# Fitting a nanobody to a charged helical surface of cytochrome c

A helical surface that mixes acidic, basic and nonpolar side chains poses a chemical problem. A binder must cover the nonpolar patches while offering partners to the polar groups it shields from water. Here the target is a cytochrome c from Rhodocyclales, and the binder is a nanobody of 114 residues.

Target sequence: MKKKLAHLALAAVLAGSAFTASGAVDEDFMRNVEDTFKSADSAIGLKDAKTATADARELEKMFKEVVDHYVKKGDAEEGVKLSEKSIALSTKIVTTVAANDFDSAAAASAELGRACKTCHNVYKQD

Starting nanobody: QVQLVETGGGLVQPGGSLRLSCTASGFTFPIPVVTWYRQAPGKQRELVAVIYIDTGSANYTDSVRGRFTISRDNTKNMVYLQMNSLKPEDTAVYYCNVNADDSWGQGTQVTVSS

Structure prediction before any mutation:
Amino acid sequence: MKKKLAHLALAAVLAGSAFTASGAVDEDFMRNVEDTFKSADSAIGLKDAKTATADARELEKMFKEVVDHYVKKGDAEEGVKLSEKSIALSTKIVTTVAANDFDSAAAASAELGRACKTCHNVYKQD
Amino acid sequence: QVQLVETGGGLVQPGGSLRLSCTASGFTFPIPVVTWYRQAPGKQRELVAVIYIDTGSANYTDSVRGRFTISRDNTKNMVYLQMNSLKPEDTAVYYCNVNADDSWGQGTQVTVSS
């Protein structure tokens, strides 16, 4: 049984539906980050501005939680800097999509994918 | 190219206060986050505080929580670090950084001594 977290309900709510991330940065949270990134990257490739924007704004929120995680650790400069870069790239996706500049959005998404992999590797070393 | 200018440092006695300012210019896109770091002589640079520019929401390391306040004034493109109840261990060069850029300004020296 169960997929009680109805994937449908999360996907169907355009007005800022929150998935059930608990605020703890764990493997499930990082998987959700990766899945959200893949959705954004696909939406950019399809020039789906609405989905790309919604996903990129969710990525901003999720990477802020990662920054907050590393701030509490106090000596994780690399983790903080990678997470801040990921916020900046997510914001760039929002602004370039709003400007209908999908080439720049795709470039930002490609750079974000590289930063996500590096951030994930730093997280596992904790 | 990004240029960062930190100001407001100085010599202060324990228990005193200082307000640091960060001005950032030369950006080609919005700045979503600004971070303060500090580096004491012979030590690695360490994080102090972060502010998210869109919301004004902030976070702090445990060593400064409750004593320092980071804030912004978007009309002036300024970020501030209000430092209260200063201790000798707060002595350091303080730097602001934007978008995790590896470009650092000159910093501003804070010295807390009796």

All structures and outcomes are computed rather than measured, with each effect resting on a prediction model's rating of the interface. Numbering runs sequentially along each chain and follows no antibody scheme. Every round changes the running best nanobody, initially the starting design, and is compared with it.

## Round 1: T35K

The change T35K is predicted to destabilize the complex strongly. The binder's T35, in CDR1, forms a hydrogen bond with the target's E84, whereas the lysine variant cannot be placed reliably on the target. Although lysine complements glutamate in charge, it is probably too long for a space that suits threonine.

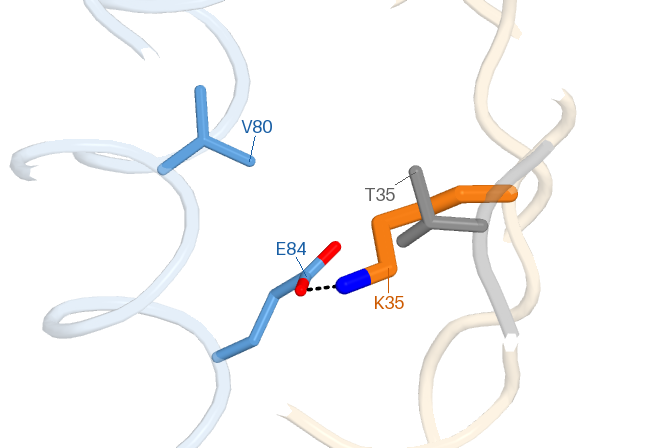
T35K near the target's V80 and E84, with the old side chain in gray, the new one in orange and target residues in blue. Throughout, dashed lines are the polar contacts of just the one model drawn; the discussion ignores those that don't recur across predictions.

## Round 2: Y52L

With Y52L, the model predicts a large destabilization. In CDR2, Y52 lies against the target's K64 and V67 and hydrogen-bonds to D68 and the K64 backbone. Leucine lacks both the ring and the hydroxyl, which may explain why no dependable binding mode emerges.

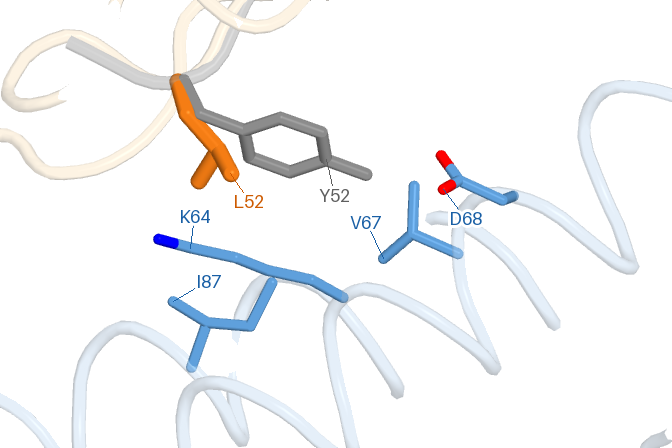
Y52L laid onto the earlier design's pose, with the target's K64, V67, D68 and I87.

## Round 3: V50G+D102H

Together, V50G+D102H are predicted to destabilize the complex severely. The changes remove a nonpolar CDR2 contact with the target's V67 and a CDR3 salt bridge to its K81. The variant's placement is uncertain, and the two effects cannot be separated.

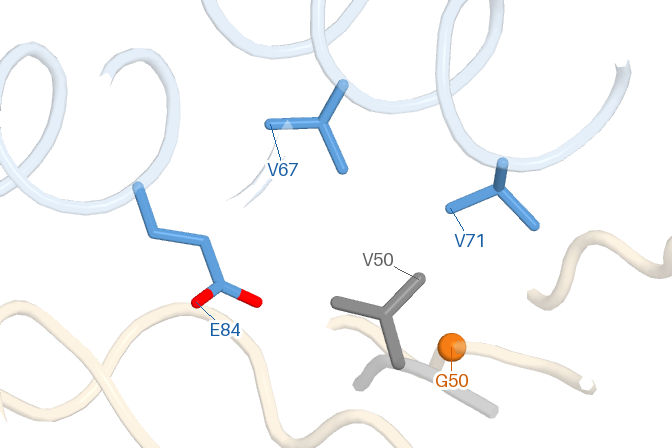
V50G with the target's V67, V71 and E84.

## Round 4: Y52L+A100S

The pair Y52L+A100S is predicted to leave the complex far less stable. Serine adds a hydroxyl where the binder's A100 rests against the target's K81 and K85, and no reliable arrangement is found. Since Y52L does as much alone, the round says little about A100S.

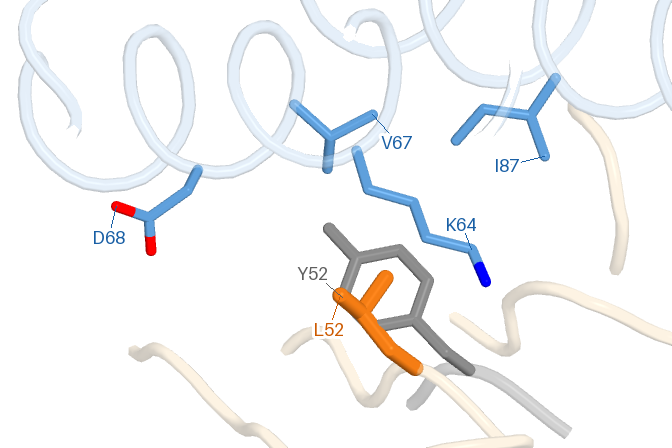
Y52L with the target's K64, V67, D68 and I87.

## Round 5: T35S+D101G

Making T35S+D101G is predicted to stabilize the complex, and this variant becomes the running best. Serine keeps the hydrogen bond to the target's E84 without threonine's methyl group. In CDR3, D101 has no steady contact, while G101 grazes the target's K81.

The binder's A100 now also meets E84. The target's K81 loses its salt bridge with the binder's D102, but also its unfavorable proximity to the binder's R45. Glycine may let the loop settle differently, although neither change can be credited alone.

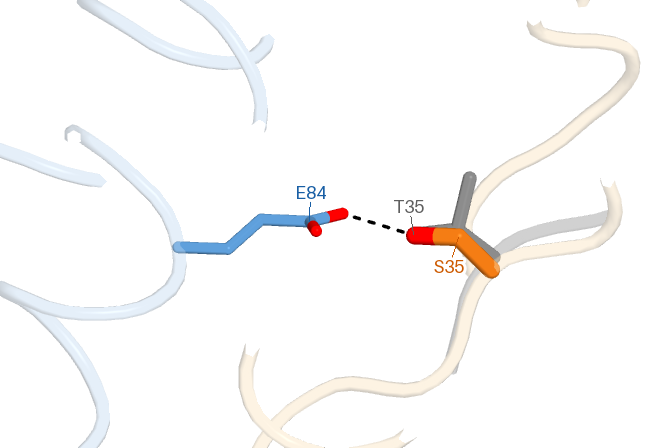
T35S beside the target's E84.

## Round 6: Y52N+D102N

The combination Y52N+D102N is predicted to destabilize the complex. In the running best, Y52 spans the target's K64, V67, D68 and I87. Asparagine retains only a hydrogen bond to D68, and the nanobody binds in a different orientation. Binder position 102 has no steady contact before or after, so the lost ring is the likelier cause, though it is not isolated here.

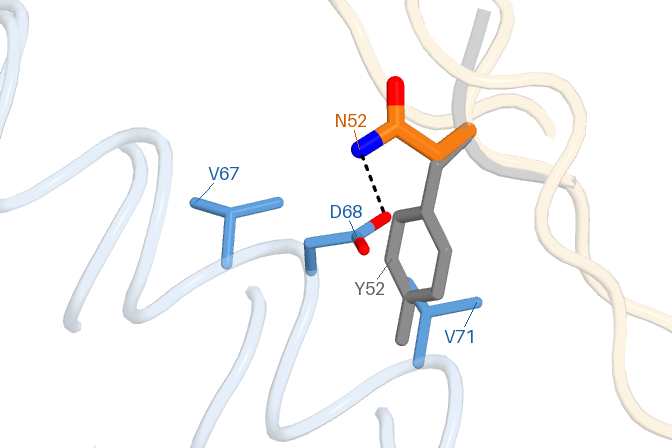
Y52N, with the old binder laid onto the new pose, near the target's V67, D68 and V71.

## Round 7: F29D

A more stable complex is predicted for F29D, which is carried forward. The CDR1 phenylalanine makes no lasting contact, whereas aspartate lies against the target's K92 and forms a salt bridge with it. The gain plausibly comes from exchanging an unused hydrophobic group for a complementary charge.

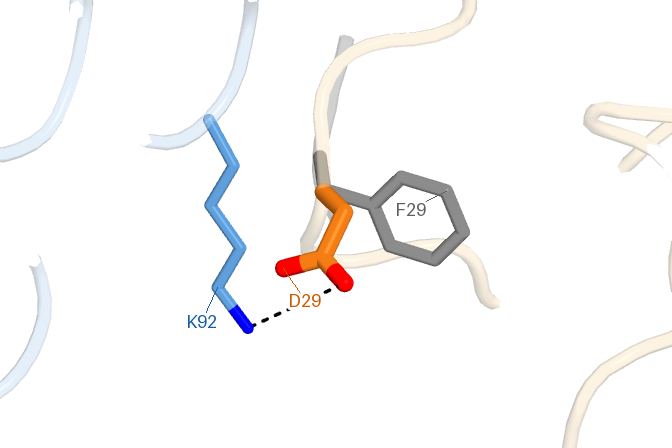
F29D beside the target's K92.

## Round 8: S35H

The model predicts that S35H greatly destabilizes the complex. The serine's hydrogen bond to the target's E84 gives way to a variant with no trustworthy placement. Histidine can also donate hydrogen bonds, so its bulk is the probable obstacle, as with lysine.

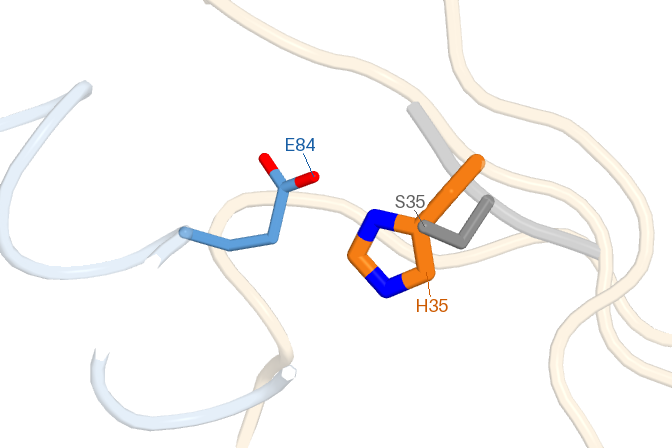
S35H beside the target's E84.

## Round 9: N59R

Predicted stability is essentially unchanged by N59R, so the running best keeps asparagine. This CDR2 residue hydrogen-bonds to the target's D68 and touches V71. Arginine contacts both and forms a salt bridge with D68. The cost of desolvating and ordering a long, charged side chain may cancel the benefit.

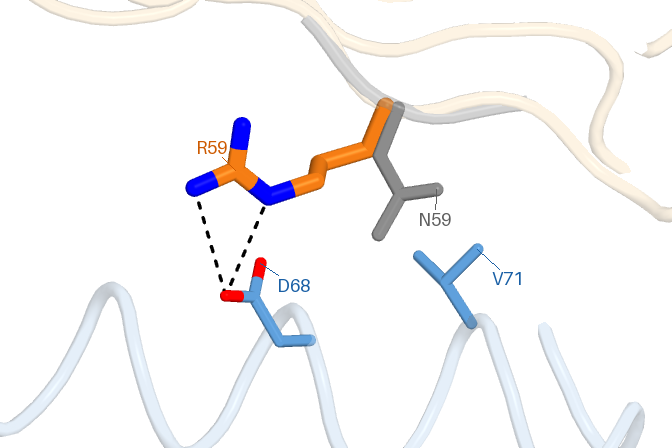
N59R with the target's D68 and V71.

## Round 10: P32A

The change P32A is predicted to stabilize the complex and joins the running best. In CDR1, proline touches the target's I87, A88 and T91, while alanine keeps only A88 and T91. The binder's D54 also comes near the like-charged E60 of the target. These contacts do not explain the gain, which may reflect a better fit for a smaller residue on a freer backbone.

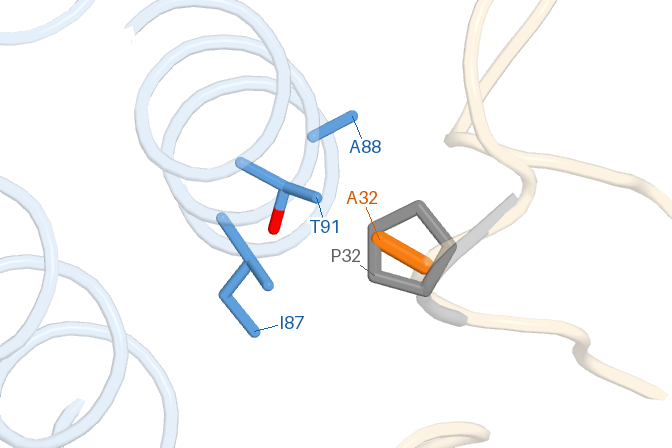
P32A with the target's I87, A88 and T91.

## Round 11: N99L

A large loss of stability is predicted for N99L. In CDR3, N99 rests against the target's A88, which leucine only brushes. The binder's V33 gains the target's I87, but Y52 loses its close fit against V67 and D68. A change here thus appears to disturb distant parts of the interface.

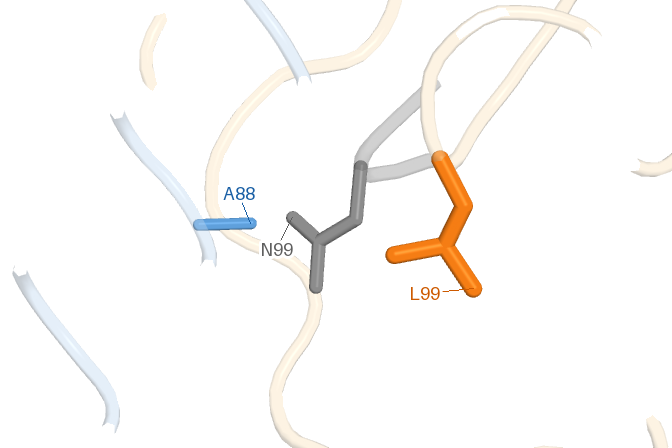
N99L beside the target's A88.

## Round 12: A32D+T55R

Introducing A32D+T55R is predicted to destabilize the complex markedly. Aspartate hydrogen-bonds to the target's T91 and touches I87 but leaves A88, while binder position 55 only skims the target's K64 before and after. The binder's V50 also loses the target's V67. A carboxylate beside a largely nonpolar patch may be costly, but T55R could contribute.

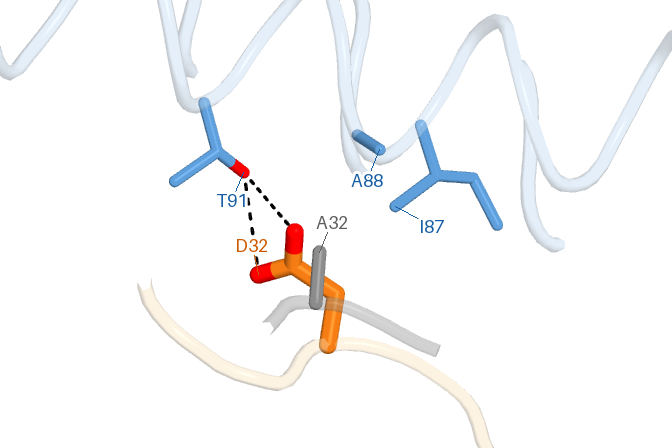
A32D with the target's I87, A88 and T91.

## Round 13: S35G

With S35G, the complex is predicted to be less stable. Glycine cannot supply serine's hydrogen bond to the target's E84, and a new bond to E84 from the framework residue Y37 apparently does not compensate. Small size alone therefore seems insufficient at binder position 35.

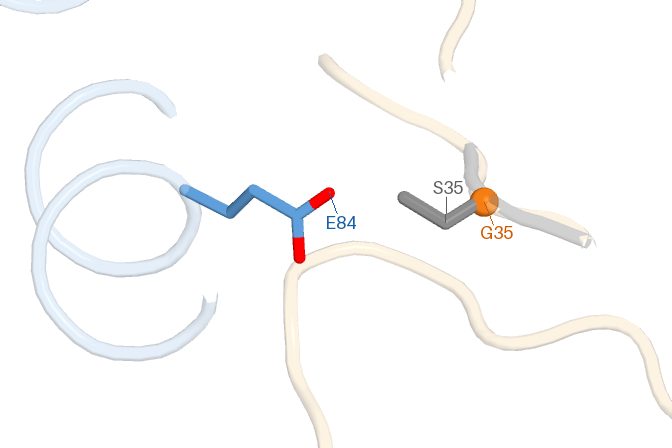
S35G beside the target's E84.

## Round 14: P30L+N59Y

The paired changes P30L+N59Y are predicted to destabilize the complex. The binder's P30 covers the target's T91 and T95, but leucine reaches only T95. Tyrosine preserves the hydrogen bond to the target's D68 and lies across V67, D68 and V71.

Elsewhere, the binder's V50 loses V67, its D29 fits less closely against K92, and its V33 moves from E84 to I87 and A88. The larger side chains seem to displace existing contacts, though their shares are unknown.

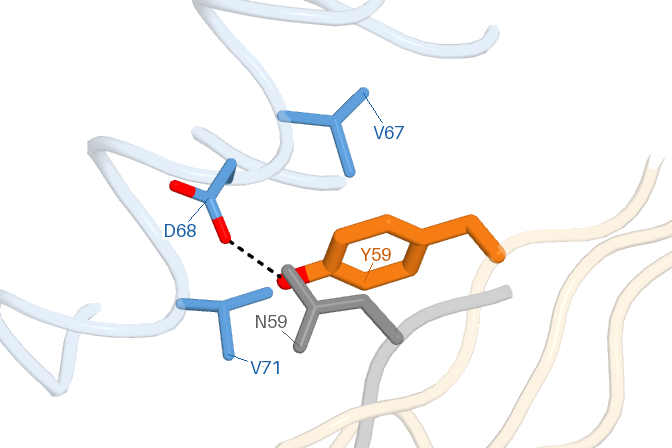
N59Y with the target's V67, D68 and V71.

## Round 15: A32L

The change A32L is predicted to destabilize the complex substantially. Leucine keeps the target's T91 but loses A88. Nearby, the binder's P30 leaves T91 and T95, and its D29 no longer lies snugly against K92. The extra bulk probably pushes CDR1 away from the helix, a cost that a salt bridge between the binder's R45 and the target's E77 does not offset.

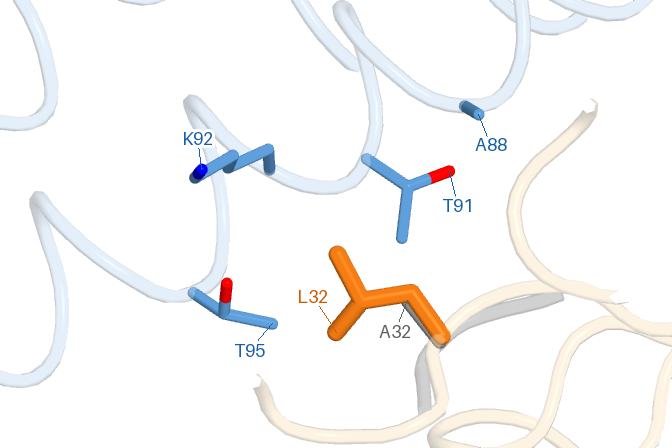
A32L, with the old binder laid onto the new pose, near the target's A88, T91, K92 and T95.

## Round 16: N99S

For N99S, the prediction is a much less stable complex. Serine trades asparagine's contact with the target's A88 for glancing approaches to E84, K85 and A88. The binder's P30, A32 and Y52 lose close contact with the target's T95, T91 and D68, respectively. Taken with N99L, this suggests that asparagine's combination of size and polarity helps seat the loops.

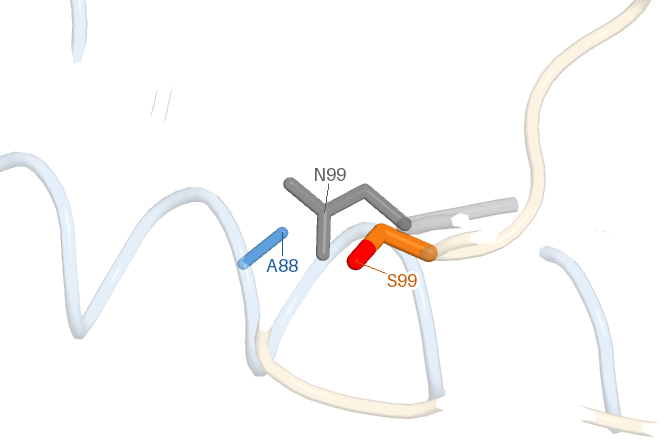
N99S beside the target's A88.

## Round 17: Y52Q

The model predicts that Y52Q destabilizes the complex. Glutamine still touches the target's K64 but gives up V67, D68, I87 and the tyrosine's hydrogen bonds. The binder's S57 gains a hydrogen bond to K64, while its D54 loses the salt bridge there. Like leucine and asparagine, glutamine seems unable to match tyrosine's broad surface and polar tip.

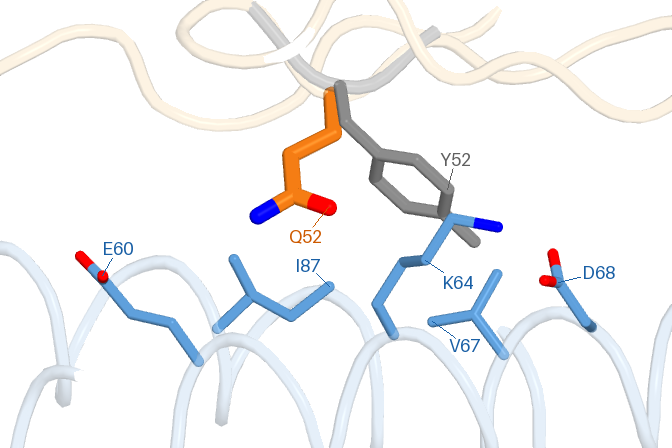
Y52Q with the target's E60, K64, V67, D68 and I87.

## Round 18: A32E

Strong destabilization is predicted for A32E. Glutamate touches the target's T91 but not A88, and the binder's P30 loses the target's T95. Because uncharged leucine also fares badly here, size is the likely common problem, with charge a possible further penalty.

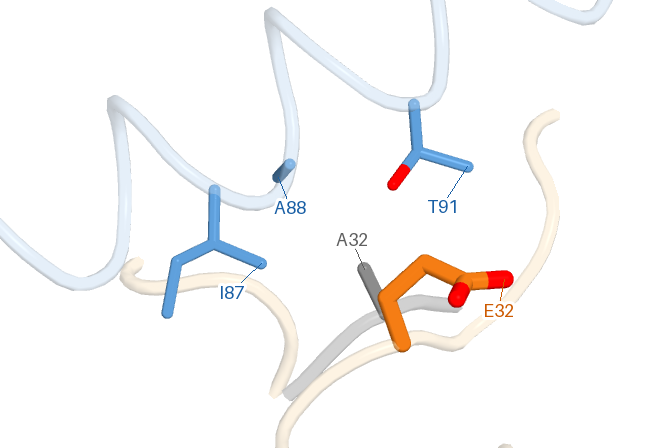
A32E with the target's I87, A88 and T91.

## The resulting design

The best design overall is that of round 10, which carries F29D+P32A+T35S+D101G. It is predicted to form a far more stable complex than the starting nanobody, with a confidently modelled interface.

Final nanobody: QVQLVETGGGLVQPGGSLRLSCTASGFTDPIAVVSWYRQAPGKQRELVAVIYIDTGSANYTDSVRGRFTISRDNTKNMVYLQMNSLKPEDTAVYYCNVNAGDSWGQGTQVTVSS

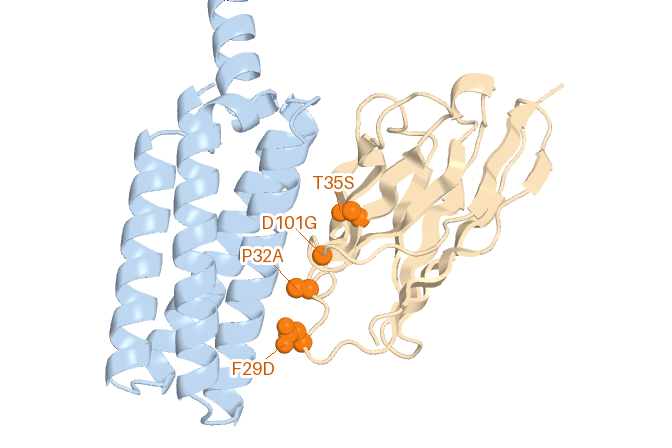
The whole final complex, with the target in pale blue, the binder in pale orange and side chains that differ from the start as orange spheres.

## What this target wants from a binder

The predictions favor tyrosine at binder position 52, spanning the target's K64, V67, D68 and I87, and a short hydroxyl side chain at 35 to hydrogen-bond with E84. Against the target's A88, they favor alanine at 32 and asparagine at 99. An aspartate at 29 pairs with the target's K92, while asparagine and arginine serve about equally at 59, opposite D68. The binder's P30, V50 and A100 supply further close contacts, and G101 is retained, although none of these is changed in isolation.

The predictions disfavor bulky side chains at binder positions 32 and 35, removal of the hydroxyl at 35, and every replacement tried for Y52 or N99. On this surface, an added charge or larger nonpolar group is unlikely to help if it unsettles the contacts around it.